Client: The target is a DUF3888 domain-containing protein from Bacillaceae.

Target sequence: MNHIFISFFITLGALLIHPPSCVAAEQKTLEVDSRELQLQDLLMVYLNQTINHDIQHYYSKYMVKNVSVYPYQVHFVKIERLNGFRGFDFKVVMDVSPVVGPHISVGEDRLTYEISFLTPEKAKLLKFEHLKTYPLPNQWRKAIKNPL

Starting binder: MSKIKKVKPPDDDDYENVEVYLLELPDGSKVYFYIFYDEDYDVWYLIAVYEDKYGFAVRADTYFLKSYEDALKQMKKVAREAEKEVQ

Predicted structure:
Amino acid sequence: MNHIFISFFITLGALLIHPPSCVAAEQKTLEVDSRELQLQDLLMVYLNQTINHDIQHYYSKYMVKNVSVYPYQVHFVKIERLNGFRGFDFKVVMDVSPVVGPHISVGEDRLTYEISFLTPEKAKLLKFEHLKTYPLPNQWRKAIKNPL
Amino acid sequence: MSKIKKVKPPDDDDYENVEVYLLELPDGSKVYFYIFYDEDYDVWYLIAVYEDKYGFAVRADTYFLKSYEDALKQMKKVAREAEKEVQ
Repeated sequence: MNHIFISFFITLGALLIHPPSCVAAEQKTLEVDSRELQLQDLLMVYLNQTINHDIQHYYSKYMVKNVSVYPYQVHFVKIERLNGFRGFDFKVVMDVSPVVGPHISVGEDRLTYEISFLTPEKAKLLKFEHLKTYPLPNQWRKAIKNPL
Repeated sequence: MSKIKKVKPPDDDDYENVEVYLLELPDGSKVYFYIFYDEDYDVWYLIAVYEDKYGFAVRADTYFLKSYEDALKQMKKVAREAEKEVQ
């Protein structure tokens, strides 16, 4: 089970360009089907709609086309229990790689959610941080309404 | 030899001049391949999008190649590897 991840070192001037490495950094524990991966994926079945809603809300002022986040593009950075041992109030920090078209990355974003019995419906967005913007291939540049 | 077939691109102006190919795997999963040229950077893209049997995307890989022929070769290589993993 090899999954060589795609680089995002592409700059406008450097796109002459073989991927930085066709050979993944060693590898890998990348695709072990651990209990932790299973629980994160289970949680993503629940959270995916909420994440996409918040991502689409952010990008709506910058893009004319819908931007999507797929569950495999979510990396959990931190899960923090907020209200003591065995409390059910959590802060969850995740990094996401939104895409357009045939899964072309537009950027990297960090979302912070609170999840508890008190968060209505699904999860409460506490913070949205835009970390990085990727240049798009020429064919998808008309998808940009305003520069990020 | 993999049973890759060329399919109709999405009906969207952004897919003008994009070739789309489909590999259907024995377990009901699929791989969609997107091949297009970016003239500003003089590079060919191959993007492989893996879907489970229910149609949900579970992985995507992007390859940058010097020519259309190299993109076709890489697509065939990816297809062989995908078929091997499903066995």

Consultant: All structures here are computed, and every binding outcome is a prediction from a modelled interface, not a measurement.

Client: Where does the variant with I47V and F64I land relative to the starting design?

Consultant: Below it in predicted binding. The binder's Ile47, on the third strand, packs against the target's Pro102 and Ile104, which the shorter valine only grazes. On the fourth strand, isoleucine loses Phe64's contact with target Pro19. Either loss could matter, and we keep the starting design.

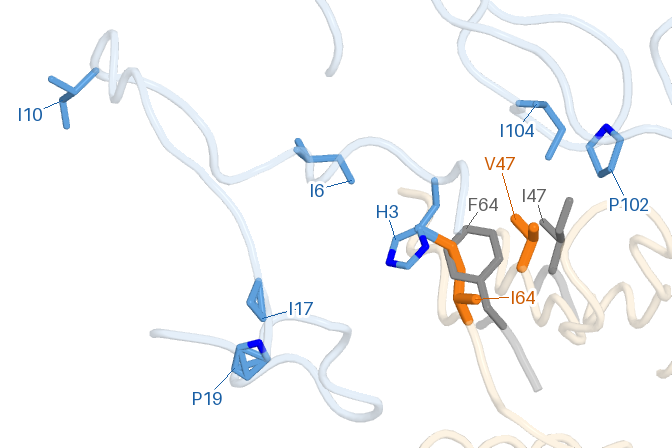
F64I and I47V near target Pro19, Pro102 and Ile104, with old side chains gray, new ones orange and target residues blue. Only one of the repeated predictions is pictured each time, with dashes for its possible hydrogen bonds; some don't hold up in repeat predictions, and the text doesn't count them.

Client: True or false: Y15W with E39D strengthens binding.

Consultant: False; predicted binding gets weaker. Both loop positions keep their target partners: Gly101, Pro102 and Trp140 for residue 15, and marginally Asn138 for residue 39. The binder shifts, however, bringing its Arg59 near the target's like-charged Lys28 and its Ile47 away from target Ile104. That may explain the drop.

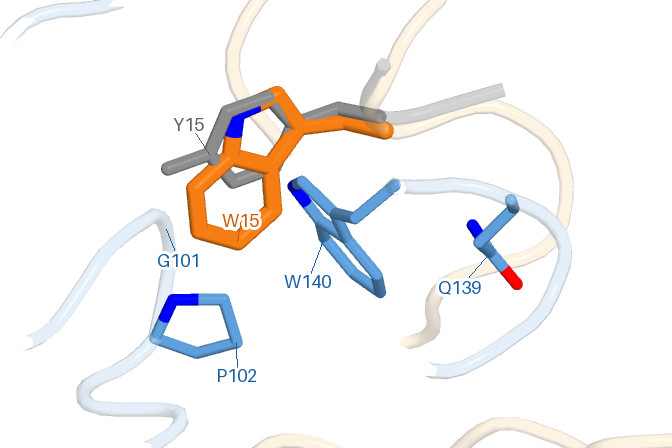
Y15W beside target Gly101, Pro102 and Trp140.

Client: Is the effect of A57D with F64V on affinity enhancing, neutral or detrimental?

Consultant: Enhancing, in the model. The binder's loop residue Ala57 packs on target Tyr70. Aspartate keeps that contact and also reaches target His103, hydrogen bonding to it. Val64 gives up target Pro19 and only brushes Ile10, so the new bond is the likelier benefit, though the mutations arrive together. This becomes the best design so far.

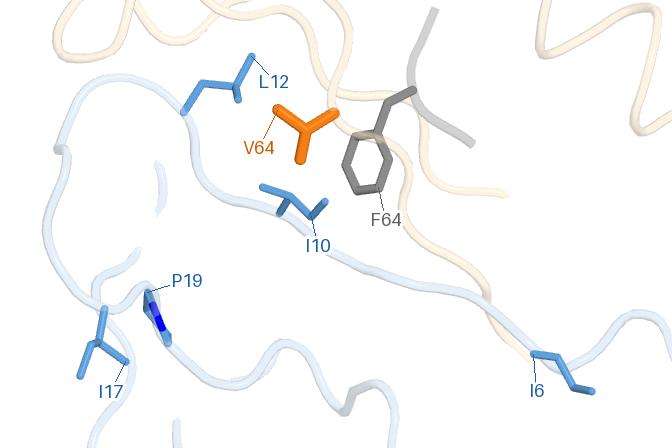
F64V near target Ile10 and Pro19.

Client: Which way do L23A, V58I and V64Y shift affinity?

Consultant: Upward; predicted affinity rises. Binder position 23, on the first strand, has no stable target contact either way, and position 58 still only skims target Tyr72. Tyr64 now packs against target Pro20, and aromatic rings suit proline's flat face. Binder Val18 also regains contact with target Trp140. Tyrosine plausibly helps, but isn't isolated. All three mutations carry forward into the best design so far.

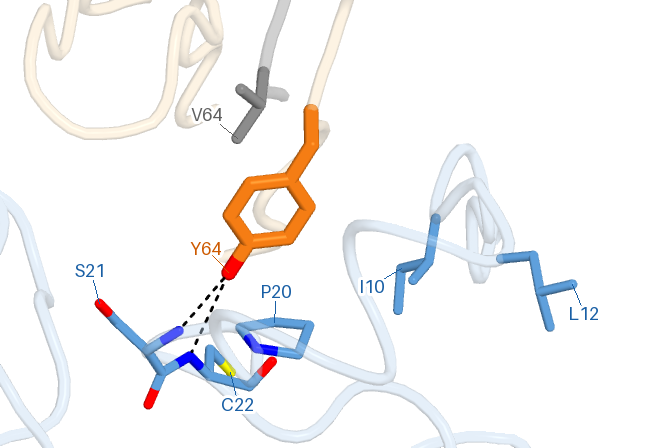
V64Y near target Ile10 and Pro20.

Client: Where does the variant with F36H and Y63P land relative to the best design so far?

Consultant: Far below it in predicted binding, with no reliable bound arrangement. The binder's Phe36, on the second strand, lies against target Pro137, Gln139 and Trp140, a surface that may suit the more polar histidine poorly. Binder Tyr63 has no lasting target contact, but proline could disrupt its strand.

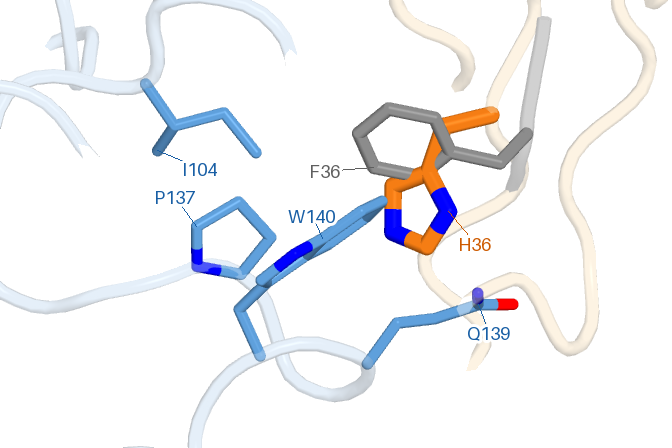
F36H, laid onto the earlier design's pose, near target Pro137, Gln139 and Trp140.

Client: True or false: Y41W, A60L and D61E together strengthen binding.

Consultant: False; predicted binding is much weaker. The binder's loop residue Tyr41 packs on target Ile17, whereas tryptophan just grazes Arg141. Leu60 adds target Tyr72 to its His103 contact, and Glu61 presses closer to target Gln27. Meanwhile, binder Asp14 and Tyr15 leave target Trp140, and Asp14 loses its backbone hydrogen bond to Gln139. The extra bulk may displace the binder.

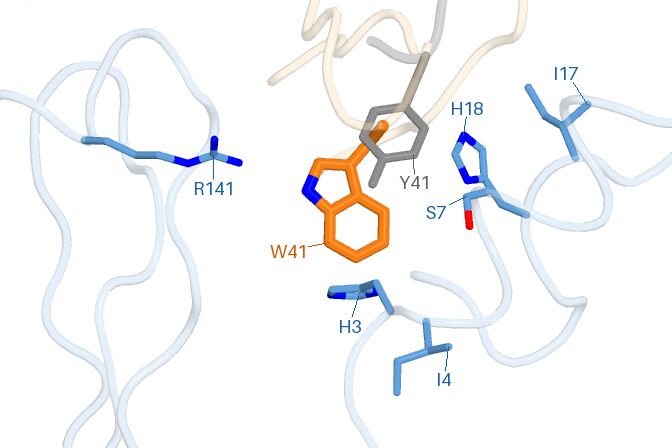
Y41W near target Ile17 and Arg141.

Client: How would you classify F36M with I58V?

Consultant: Detrimental to predicted affinity. Met36 keeps target Trp140 but loses Pro137 and Gln139, perhaps because a flexible chain covers less than a ring. Position 58 still scarcely meets target Tyr72. A new salt bridge from binder Asp38 to target Arg141 apparently doesn't compensate.

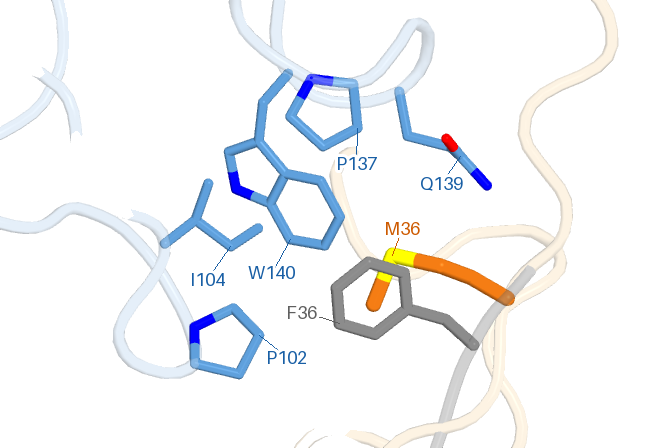
F36M near target Pro137, Gln139 and Trp140.

Client: Predict the direction for I47Y with D57T.

Consultant: Sharply downward; affinity likely drops. Tyr47 adds target His103 to its contacts with Pro102 and Ile104. Thr57 still packs on target Tyr70 and His103, but lacks aspartate's charge and loses the hydrogen bond. That loss, or crowding by the tyrosine, could be responsible.

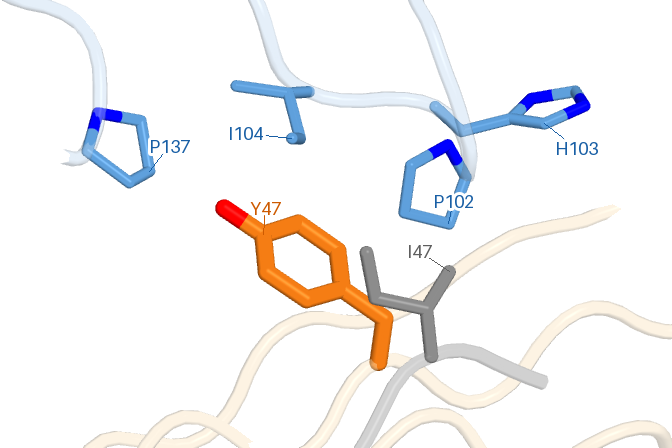
I47Y beside target Pro102, His103 and Ile104.

Client: Where does the variant with F36R, Y41F and E81S land?

Consultant: Far below the best design so far, the model says, and it can't be placed with confidence. Arginine replaces the binder ring on target Pro137 and Trp140 with a charge, making it my main suspect. However, binder residue 41, beside target Ile17, also loses its hydroxyl. Glu81, in the binder's helix, has no steady contact to lose.

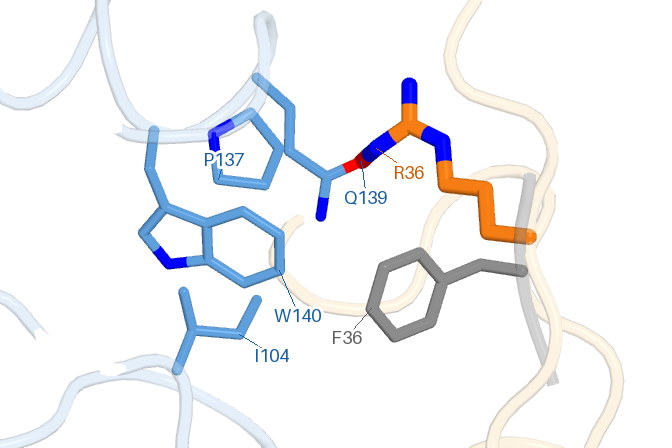
F36R near target Pro137, Gln139 and Trp140.

Client: True or false: F36A, Y64I and L65F together strengthen binding.

Consultant: False; predicted binding falls steeply. Ala36 hardly reaches target Trp140, and binder Tyr15 and Val18 lose that residue too. Ile64 trades packing on target Pro20 for a glancing touch on Ile10, while position 65 stays off the interface. Removing both rings probably leaves too little nonpolar contact.

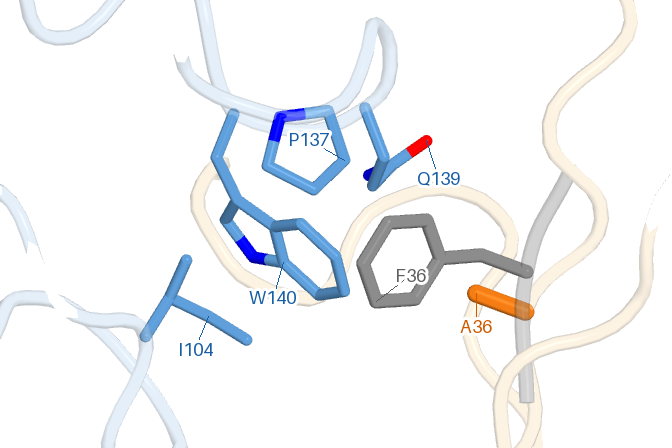
F36A near target Pro137, Gln139 and Trp140.

Client: Is E39Q with A82I enhancing, neutral or detrimental?

Consultant: Neutral, as predicted. Binder residue 39 only brushes target Asn138, charged or not, and helix position 82 makes no stable target contact. The best design so far stands.

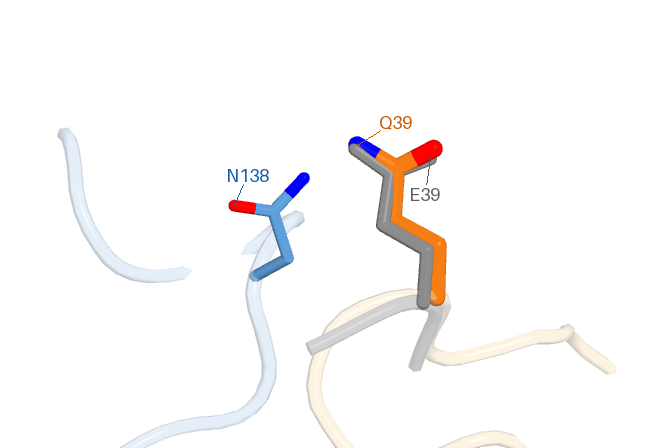
E39Q beside target Asn138.

Client: Which way do D13T, A60L and E81T move affinity?

Consultant: Far downward in the prediction, with no trustworthy pose. Threonine can't replace the salt bridge from the binder's loop residue Asp13 to target Lys142. Leucine may crowd the spot where Ala60 meets target His103, while binder position 81 lies outside the interface. Both variants with Leu60 fare badly, though neither isolates it.

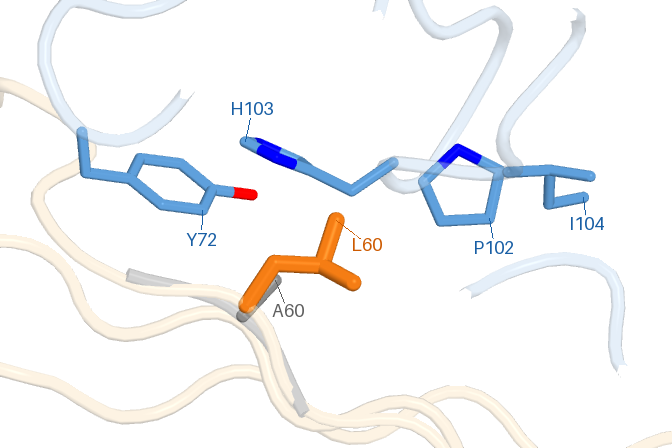
A60L, laid onto the earlier design's pose, near target Tyr72 and His103.

Client: Where does the variant with E39S and E81L land?

Consultant: On par with the best design so far in predicted binding, so it isn't adopted. Ser39 skims target Asn138 as glutamate does, and Leu81 stays clear of the target. The binder shifts and its Tyr41 picks up target Ala14, with no evident benefit.

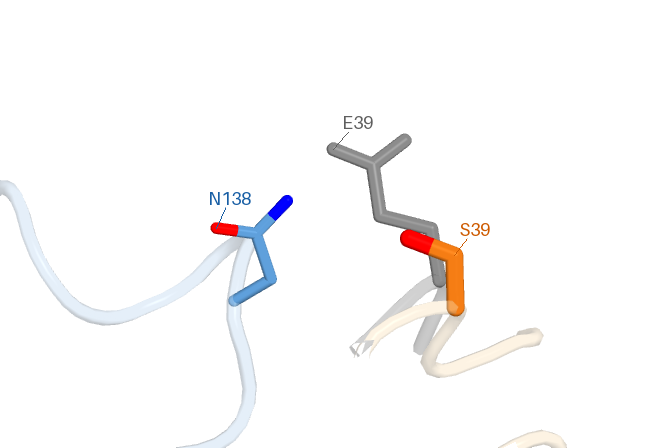
E39S beside target Asn138.

Client: True or false: Y34L, D40E and I58F together strengthen binding.

Consultant: False; it is predicted to be far weaker. Binder position 34 still packs on target Pro102, position 40 keeps its salt bridge to target Arg141, and position 58 still grazes target Tyr72. The pose shifts and binder Ala60 even gains a backbone hydrogen bond to Tyr72. The contacts don't explain this drop.

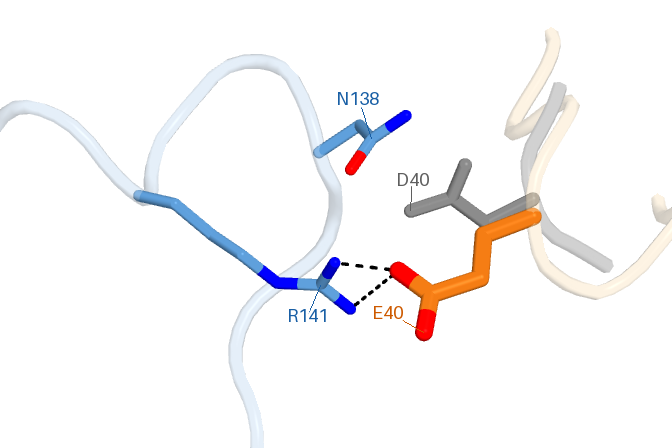
D40E near target Asn138 and Arg141.

Client: How would you classify N17S with Y34F?

Consultant: Neutral for predicted affinity, so neither is kept. Binder Ser17 loses asparagine's faint contact with target Gln139. Phe34, on the second strand, packs on target Pro102 as tyrosine does, suggesting the hydroxyl is dispensable. The backbone hydrogen bond to target Gln139 passes from binder Asp14 to Tyr37.

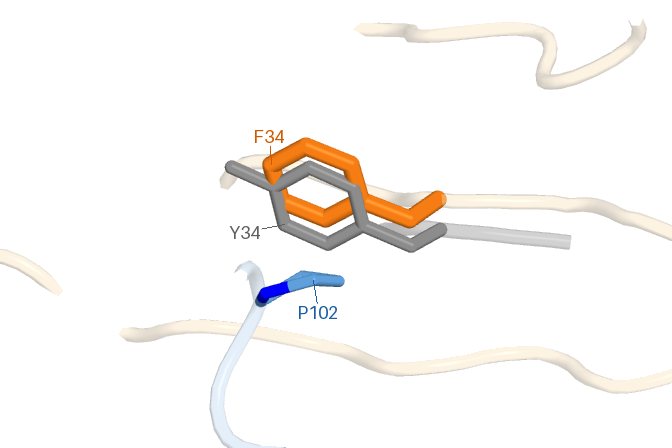
Y34F beside target Pro102.

Client: Predict the direction for F36Y, R59V and Y64F.

Consultant: Steeply downward, with no dependable pose predicted. Binder residue 36 gains a hydroxyl that may not fit against target Pro137 and Trp140. Residue 64 loses one beside target Pro20, and valine replaces Arg59, which only grazes target Tyr72. Without a pose, the cause stays uncertain.

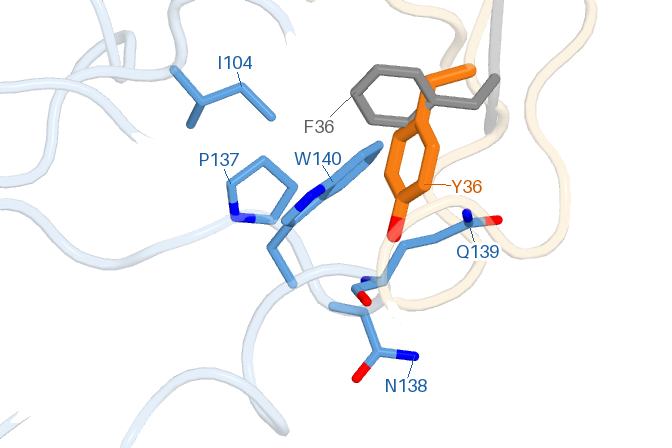
F36Y, laid onto the earlier design's pose, near target Pro137, Gln139 and Trp140.

Client: Where does the variant with D57T, R59F and A60N land?

Consultant: Far below the best design so far in predicted binding. Binder Thr57 and Asn60 both gain packing on target Tyr72, and Asn60 hydrogen bonds to it, while Phe59 merely brushes target Gln27 and Tyr72. Yet position 57 again loses its hydrogen bond to target His103, which may matter more than those gains.

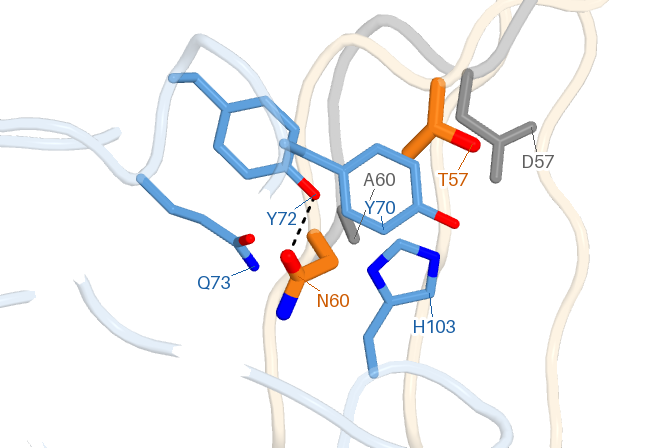
D57T and A60N near target Tyr70, Tyr72 and His103.

Client: Which design is best overall?

Consultant: The one carrying L23A, A57D, V58I and F64Y relative to the start. Its predicted binding is far better, and its modelled interface is confident.

Final binder: MSKIKKVKPPDDDDYENVEVYLAELPDGSKVYFYIFYDEDYDVWYLIAVYEDKYGFDIRADTYYLKSYEDALKQMKKVAREAEKEVQ

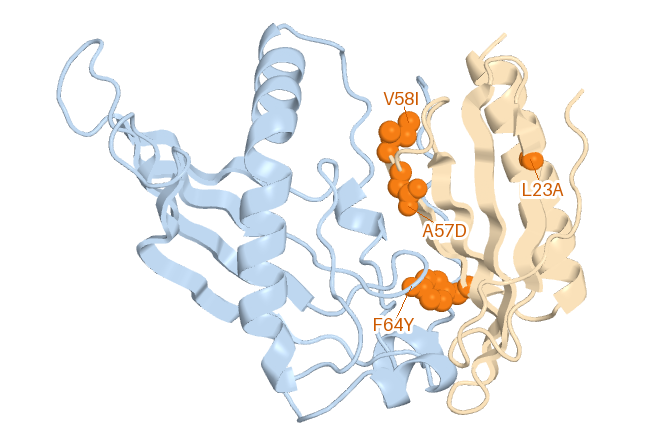
The final complex, with the target pale blue, the binder pale orange and side chains that differ from the start as orange spheres.

Client: What does this target want from a binder?

Consultant: The predictions favor nonpolar cover for the target's Pro102, Ile104, Pro137 and Trp140. The binder supplies it with Phe36, Ile47, Tyr15, Val18, Tyr45 and a ring at position 34, either tyrosine or phenylalanine. At target His103, they favor a hydrogen-bonding Asp57, alongside Val49 and a small Ala60. Binder Tyr64 covers target Pro20, and Tyr41 meets Ile17.

Acidic binder residues complement the target's positive charges: Asp12 and Asp14 pair with Lys65, Asp13 with Lys142, and Asp40 with Arg141. Binder Asp38 also bonds to the backbone of target Asn138.

The predictions argue against replacing Phe36 or Asp57, resizing Ile47 or enlarging Ala60, though each of those changes comes with other mutations. Binder positions 39, 81 and 82 look fairly tolerant, and extra contacts around target Tyr72 bring no predicted gain in these variants.